# An antibody interface with the sulfurtransferase TusA

A surface that mixes exposed hydrophobic groups with charged ones sets a binder two tasks: to cover the nonpolar atoms closely, and to leave each charge with either water or a partner. The site considered here, on the sulfurtransferase TusA, posed both. Methionine, proline and other nonpolar residues from a loop and neighboring helices lay among lysines, an arginine and an aspartate.

Target sequence: MEREIGKPDLEFDARGMKCPMPVIKARKYLDQLKTGQILLILADDPGAKKDFPAFCSQTGHELIASQEENGVFKFYIRKR

Starting antibody Fv: VH: QVQLQQSGPRLVRPSQTLSLTCAISGDSISNYEYGWSWIRQSPSRGLEWLGRTYYVVSWKNDYAVSVKSRITVNPDTSRNQFTLQLNSVTPEDTALYYCARERYSDRHPNSVTSDYWGQGTLVTVSS VL: QSALTQPASVSGSPGQSITISCTGTSSDIGRYGYVNWYQQHPDKAPKVLLYENNKRASGVSSRFSGSKSGNTASLTISGLQAEDQADYHCSSSPDVSVTVFGGGTKLTVL

A model of the two together, with the target as the first chain:
Amino acid sequence: MEREIGKPDLEFDARGMKCPMPVIKARKYLDQLKTGQILLILADDPGAKKDFPAFCSQTGHELIASQEENGVFKFYIRKR
Amino acid sequence: QVQLQQSGPRLVRPSQTLSLTCAISGDSISNYEYGWSWIRQSPSRGLEWLGRTYYVVSWKNDYAVSVKSRITVNPDTSRNQFTLQLNSVTPEDTALYYCARERYSDRHPNSVTSDYWGQGTLVTVSS
Amino acid sequence: QSALTQPASVSGSPGQSITISCTGTSSDIGRYGYVNWYQQHPDKAPKVLLYENNKRASGVSSRFSGSKSGNTASLTISGLQAEDQADYHCSSSPDVSVTVFGGGTKLTVL
């Protein structure tokens, strides 16, 4: 069951972007957020499926949820 | 200030491997805001982008289709430098070779700019 | 063959304005193409003049301006000076994983 986390504090639409752009811009958006706030990312580059979990592991940001539907990926990331 | 300093042999025999090094000062090769590329220039083809190495969550590469089967671009984080290896060269690979830093736009996702260039190395492929 | 087409040469007199074109396909420029312009003096590496179609790099004179219409980007140099004599190259990244260059334009200041 995918959990509804409520409204994200910021949405970033990265559809149409290819590596490295989704992660580079996501990092900049997370820098603008306060601890505990949530960034939602929409992506359609297949590499995002590996890159965002790895990014969260390396930075310590929490990957709260991820969804995949019809080639669109959603990542909910909580700023640590 | 960022500076890219190239080194490597200027004469290479056909069928051998062309190898060049680009040393970076004033920035870190591991800075994920930047890519690190090789570009060559010849009278017949003008400027020709060859490929890059870059760090996101791991080291990755992109290569031009024209050289993809022969090229390798490797980072060396301990020396803060990156290398070009181009295998099986022919006289058609004779060119002035540049390394460059590539900046990705934070406003325009499909904008990549080579904002610092090395001094150039003329490599002649000849018997 | 360059993916982007530039005139091989242009010329102008000091004080005049000149324009250098850079034409690609809709996938190179017309869709979401962002064009860079580089200046290259003899025996020197290229240096970025403009990026993102019309933004000047740090330290670049306001005499250099850029525009894009359809599949064609343009570099305009106003108040032409002898030091502007150089080669000019356009580039785009039709896919962020690949960069392509124009064939280059030699500018002569007469």

A script chose the mutations, and each mutant was made from the best design so far and compared with it. All structures and binding changes described here were computational predictions, not experimental observations. Numbering is sequential along each chain and follows no antibody scheme. Binder residues are marked VH or VL, and unmarked residues belong to TusA.

## CDR-H2, CDR-H1 and the light-chain edge

The first mutation was V to T at position 57 of VH. This CDR-H2 valine lay against target A54 and F55 and made a backbone hydrogen bond to Q58. The mutant was predicted to bind worse and could not be placed confidently on the target. Threonine has nearly the shape of valine, so the likely cost was a hydroxyl in a nonpolar contact.

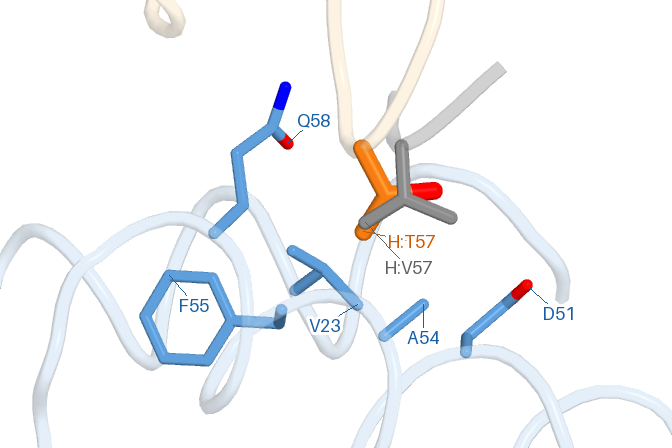
V to T at VH position 57, with the old side chain in gray, the new one in orange, and target V23, D51, A54, F55 and Q58 in blue. Throughout, dashed lines are the polar contacts of just the one model drawn; the text counts only contacts that most of the models share.

In CDR-L3, D to K at position 95 of VL replaced an aspartate that only grazed target K18. Computed binding went down. No reliable pose emerged, although repulsion between the two lysines was a plausible cause.

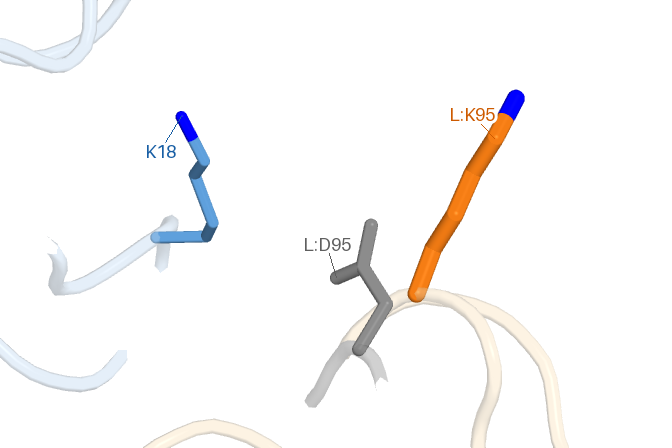
D to K at VL position 95, beside target K18.

K to Y at position 60 of VH changed a CDR-H2 lysine that formed a salt bridge with target D51. This mutant ranked lower, and its placement was uncertain. A neutral aromatic ring presumably could not stand in for the charge pair.

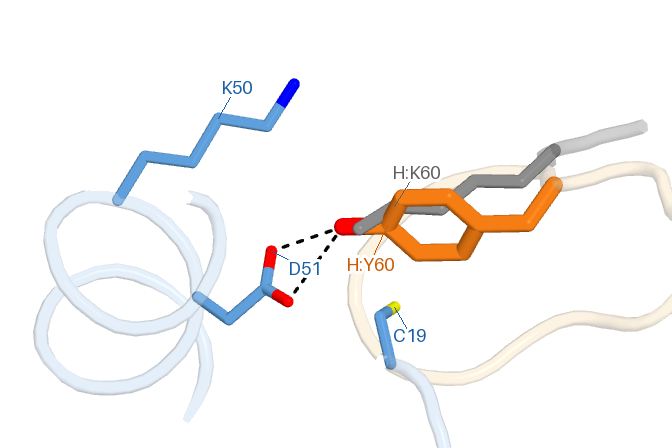
K to Y at VH position 60, with target C19, K50 and D51.

In CDR-H1, Y to D at position 32 of VH replaced a ring that rested on target R27. The calculation disfavored the change and gave no dependable geometry. Aspartate can pair with arginine, but here it may have been too short to do so or to replace the ring's broad contact.

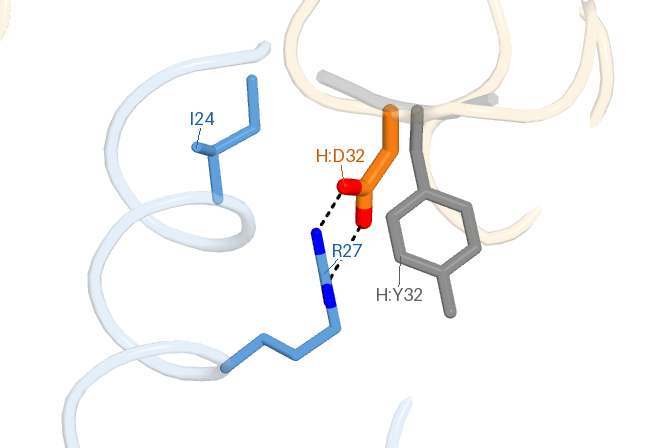
Y to D at VH position 32, with target I24 and R27.

Still on the starting design, N to D at position 53 and S to T at position 97 were made together in VL. Neither original residue had a persistent target contact. The pair was predicted to bind better and became the best design so far. VL D53 made no steady contact either, while VL T97 just reached target K18. The added methyl group or the negative charge facing a basic site may have helped, but their effects were not separated.

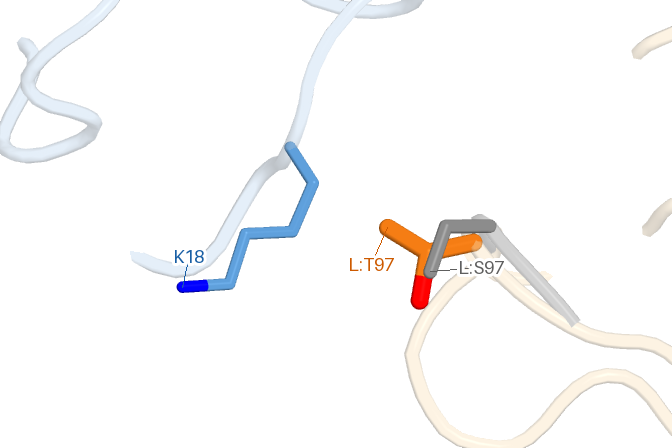
S to T at VL position 97, beside target K18.

## Heavy-chain contacts with the target helices

V to I at position 57 of VH enlarged a valine that now touched target D51, A54, F55 and Q58. Computed binding went down sharply, and no pose could be trusted. The result suggested little room for even one more carbon against this helix.

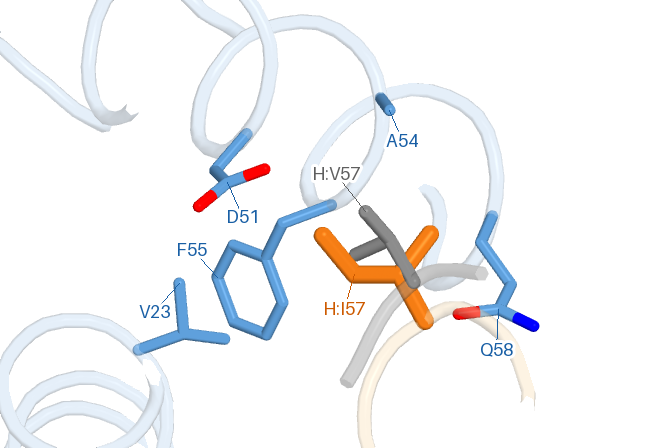
V to I at VH position 57, with target V23, D51, A54, F55 and Q58.

In CDR-H3, Y to H at position 104 of VH altered the ring covering target P20, M21 and I24. The mutant ranked far lower, with its contacts unresolved. Histidine is smaller and more polar than tyrosine, and was probably a poor cover for this hydrophobic patch.

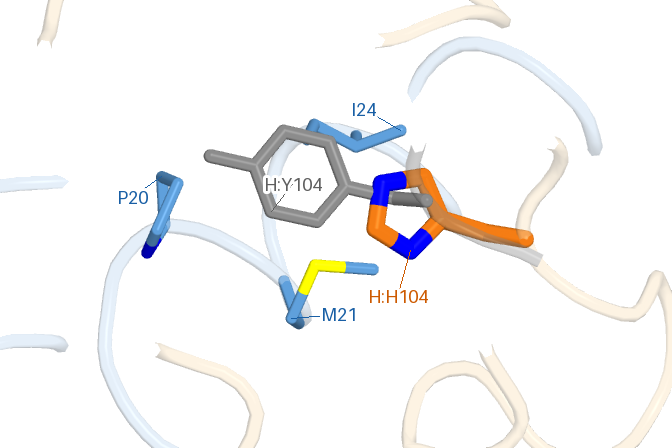
Y to H at VH position 104, with target P20, M21 and I24.

D to Q at position 106 of VH neutralized an aspartate that had a salt bridge with target K28 and a backbone hydrogen bond to K25. The modelled interface deteriorated. Glutamine kept the hydrogen bond and lay against K28, but without pairing charges. Elsewhere, VH E33 gained a salt bridge with K28, and VL V96 lost contact with K18. The substitute bridge apparently did not make up for these losses.

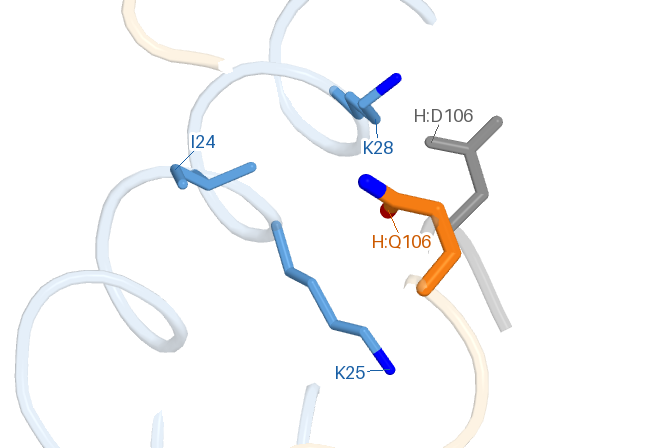
D to Q at VH position 106, with target I24, K25 and K28.

V to T at position 57 of VH was then repeated with the two VL mutations present, the valine again starting against target D51, A54, F55 and Q58. It was predicted to bind worse here too, without a convincing pose. Together with the isoleucine result, this implied that the position was sensitive to both polarity and size.

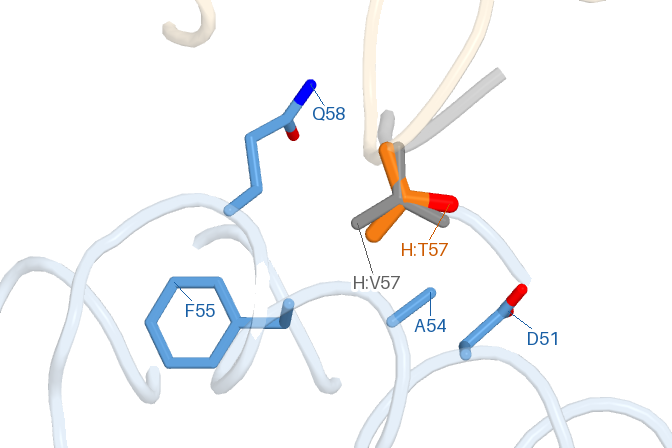
V to T at VH position 57, with target D51, A54, F55 and Q58.

Next door, V to L at position 56 of VH lengthened a residue that sat on target P20 and V23 and made a backbone hydrogen bond to R27. The calculation strongly disfavored it and left the binding mode undefined. Leucine reaches farther and branches differently, so it may not have fitted the same space.

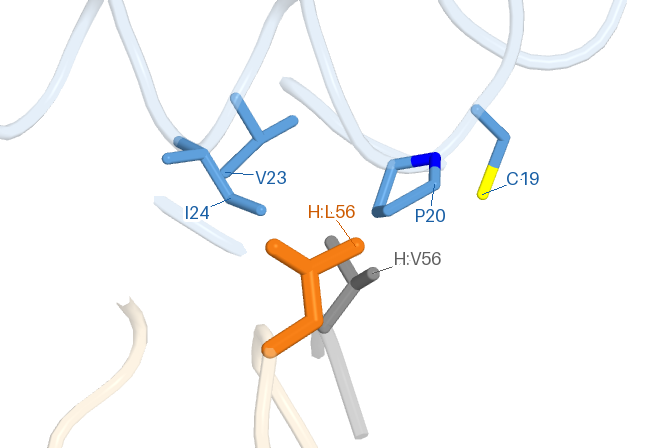
V to L at VH position 56, with target C19, P20, V23 and I24.

K to N at position 60 of VH shortened the lysine, which in this design lay along target C19 as well as pairing with D51. The mutant was predicted to bind far worse and could not be positioned reliably. Both a large and a small neutral replacement had now ranked lower, pointing to a need for lysine's charge and reach.

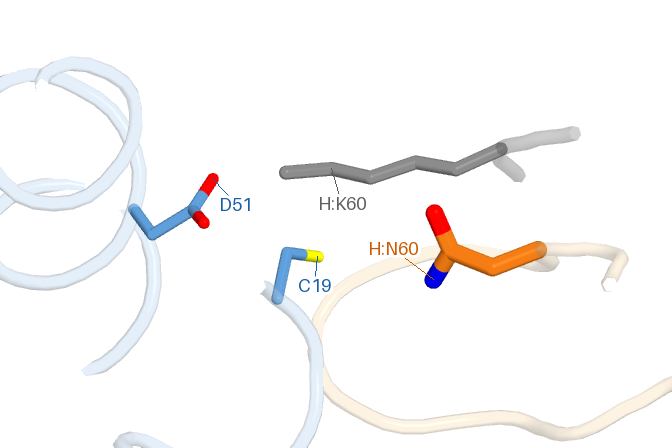
K to N at VH position 60, with target C19 and D51.

E to L at position 33 of VH replaced a CDR-H1 glutamate that had paired with target K28 at the start but had no stable contact in the best design so far. Computed binding went up, and the mutation was carried forward. The leucine brushed target I24, while VH P109 lost its contact with M17. Exchanging an unpaired charge for a nonpolar group near I24 may have helped, although so light a contact did not fully explain the gain.

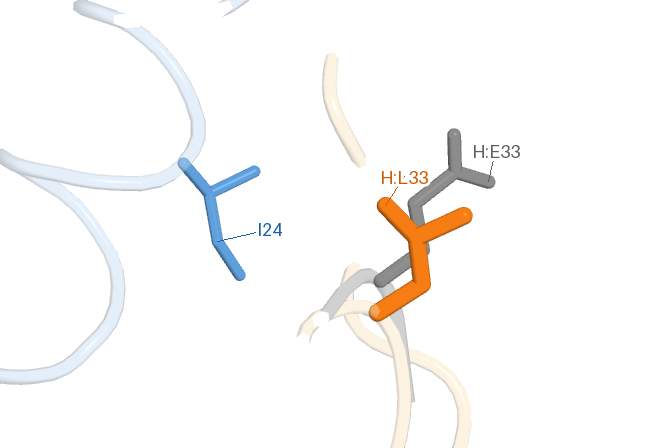
E to L at VH position 33, beside target I24.

## The surroundings of target P20 and M21

Y to R at position 55 and H to F at position 108 were combined in VH, where the original residues made marginal contact with target Q58 and M21, respectively. The modelled interface deteriorated greatly. With no trustworthy structure, the loss could not be assigned to either mutation, and the sparse earlier contacts did not account for it.

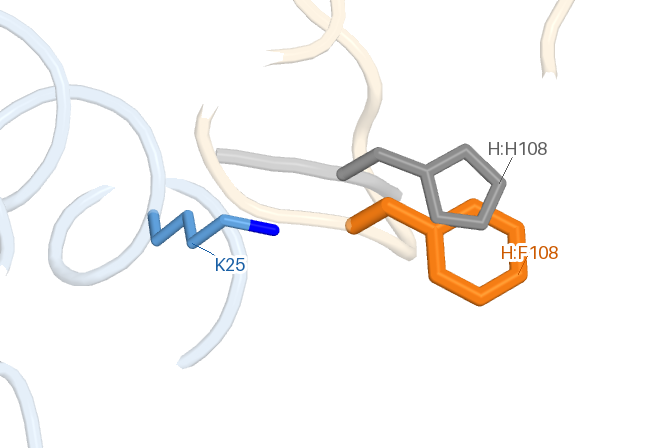
H to F at VH position 108, beside target K25.

Another mutant joined Y to W at position 54 of VH with D to E at position 95 of VL. The tyrosine lay on target C19 and P20, and the aspartate skimmed K18. It ranked far lower and had no well-defined pose. Crowding by the larger indole ring was a reasonable guess, but the longer acid could also have contributed.

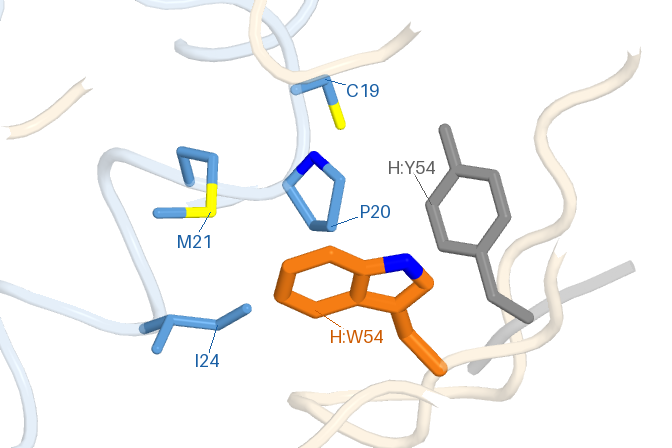
Y to W at VH position 54, with target C19, P20, M21 and I24.

Y to A at position 104 and S to F at position 105 of VH moved the aromatic ring one step along CDR-H3. The tyrosine had covered target P20, M21 and I24, whereas the serine scarcely met M21. Computed binding went down steeply, and the complex was not confidently modelled. As with histidine, poorer coverage of the patch was a likely cause, though the new phenylalanine was not tested alone.

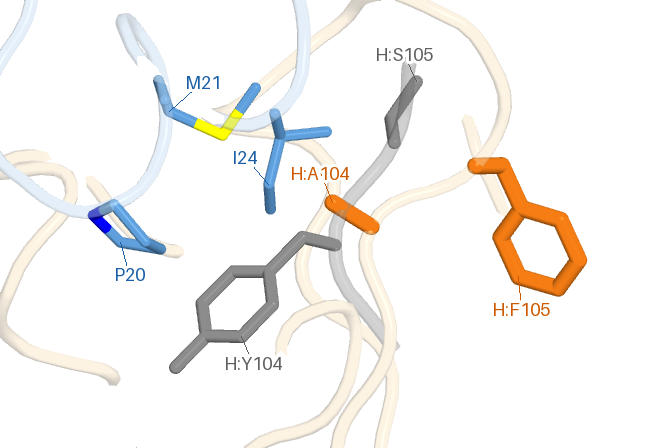
Y to A at VH position 104 and S to F at VH position 105, laid onto the earlier design's pose, with target P20, M21 and I24.

R to D at position 103 and H to E at position 108 of VH made CDR-H3 more acidic. The arginine had no lasting target contact, and the histidine lightly touched M21. The combination was disfavored by the calculation. VH D103 found no steady partner, VH E108 only grazed M21 and K25, and VH R107 gained a backbone hydrogen bond to K25, while VL V96 came away from K18. Neither acid formed a salt bridge, which suggested that negative charge alone was not enough.

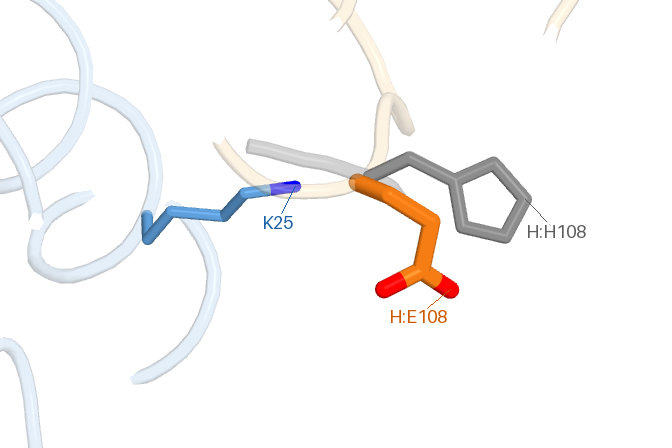
H to E at VH position 108, beside target K25.

Y to F at position 54 of VH removed the hydroxyl from the ring lying on target C19 and P20. The modelled interface improved, making this the best design so far. Phenylalanine touched the same residues, so the contacts offered no direct explanation. The hydroxyl may have been costly to bury against a nonpolar surface.

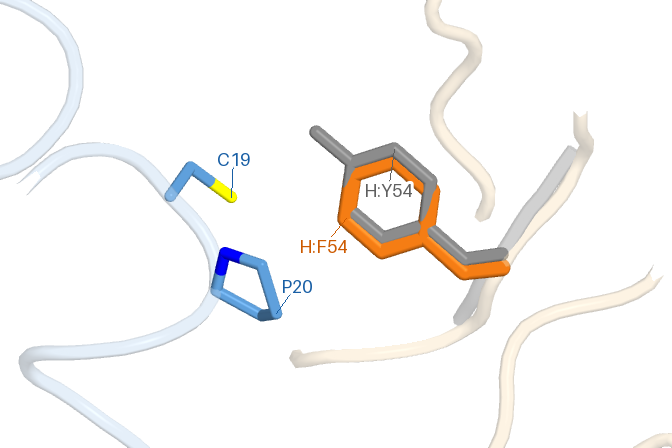
Y to F at VH position 54, with target C19 and P20.

H to G at position 108 of VH was paired with the reversion T to S at position 97 of VL. The histidine was in faint contact with target M21, and the threonine by now rested against K18. The mutant ranked lower and was not kept. VH G108 made a backbone hydrogen bond to K25, but VL S97 and VL V96 both lost their hold on K18. This was consistent with a useful threonine methyl group, although glycine could also have loosened CDR-H3.

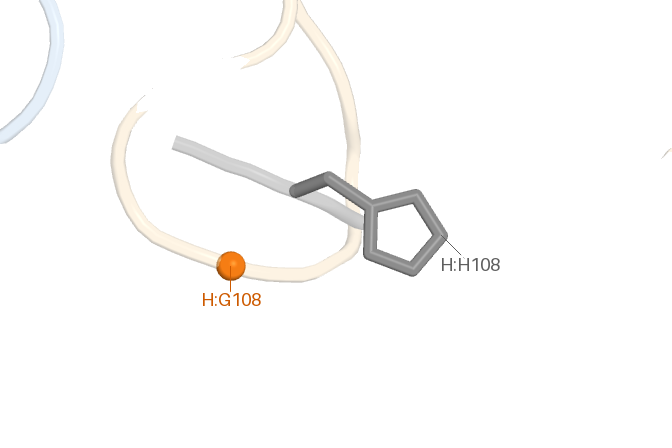
H to G at VH position 108, with no target residue close enough to be drawn.

## The interface as a whole

The best design overall carried E to L at position 33 and Y to F at position 54 of VH, with N to D at position 53 and S to T at position 97 of VL. It was predicted to bind far better than the starting Fv, and its interface was modelled with moderate confidence.

Final design: VH: QVQLQQSGPRLVRPSQTLSLTCAISGDSISNYLYGWSWIRQSPSRGLEWLGRTFYVVSWKNDYAVSVKSRITVNPDTSRNQFTLQLNSVTPEDTALYYCARERYSDRHPNSVTSDYWGQGTLVTVSS VL: QSALTQPASVSGSPGQSITISCTGTSSDIGRYGYVNWYQQHPDKAPKVLLYEDNKRASGVSSRFSGSKSGNTASLTISGLQAEDQADYHCSSSPDVTVTVFGGGTKLTVL

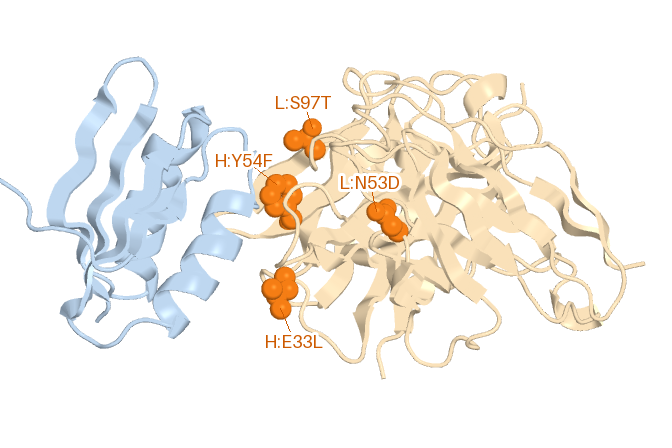
The final complex, with TusA in pale blue, the binder in pale orange, and the side chains that differ from the start as orange spheres.

The predictions favored a closely fitted, largely nonpolar center built from CDR-H2 and CDR-H3. VH F54 covered target C19 and P20, and VH Y104 spread its ring over P20, M21 and I24. Small branched side chains suited the spaces nearby, with VH V56 against C19, P20 and V23, and VH V57 against D51, A54 and F55. Around this center, the calculation favored two specific charge pairs, VH K60 with target D51 and VH D106 with target K28, along with the ring of VH Y32 on I24 and R27.

At the rim, leucine was favored over an unpaired glutamate at VH position 33. VH Y55 hydrogen-bonded to target Q58, VH P109 again met M17, and VL V96 and VL T97 lay against K18, although none of these contributions was isolated. The changes to avoid, according to the predictions, were enlarging either CDR-H2 valine, adding polarity at VH position 57, replacing the tyrosines at VH positions 32 and 104 with smaller residues, neutralizing either salt bridge, and placing a positive charge beside target K18.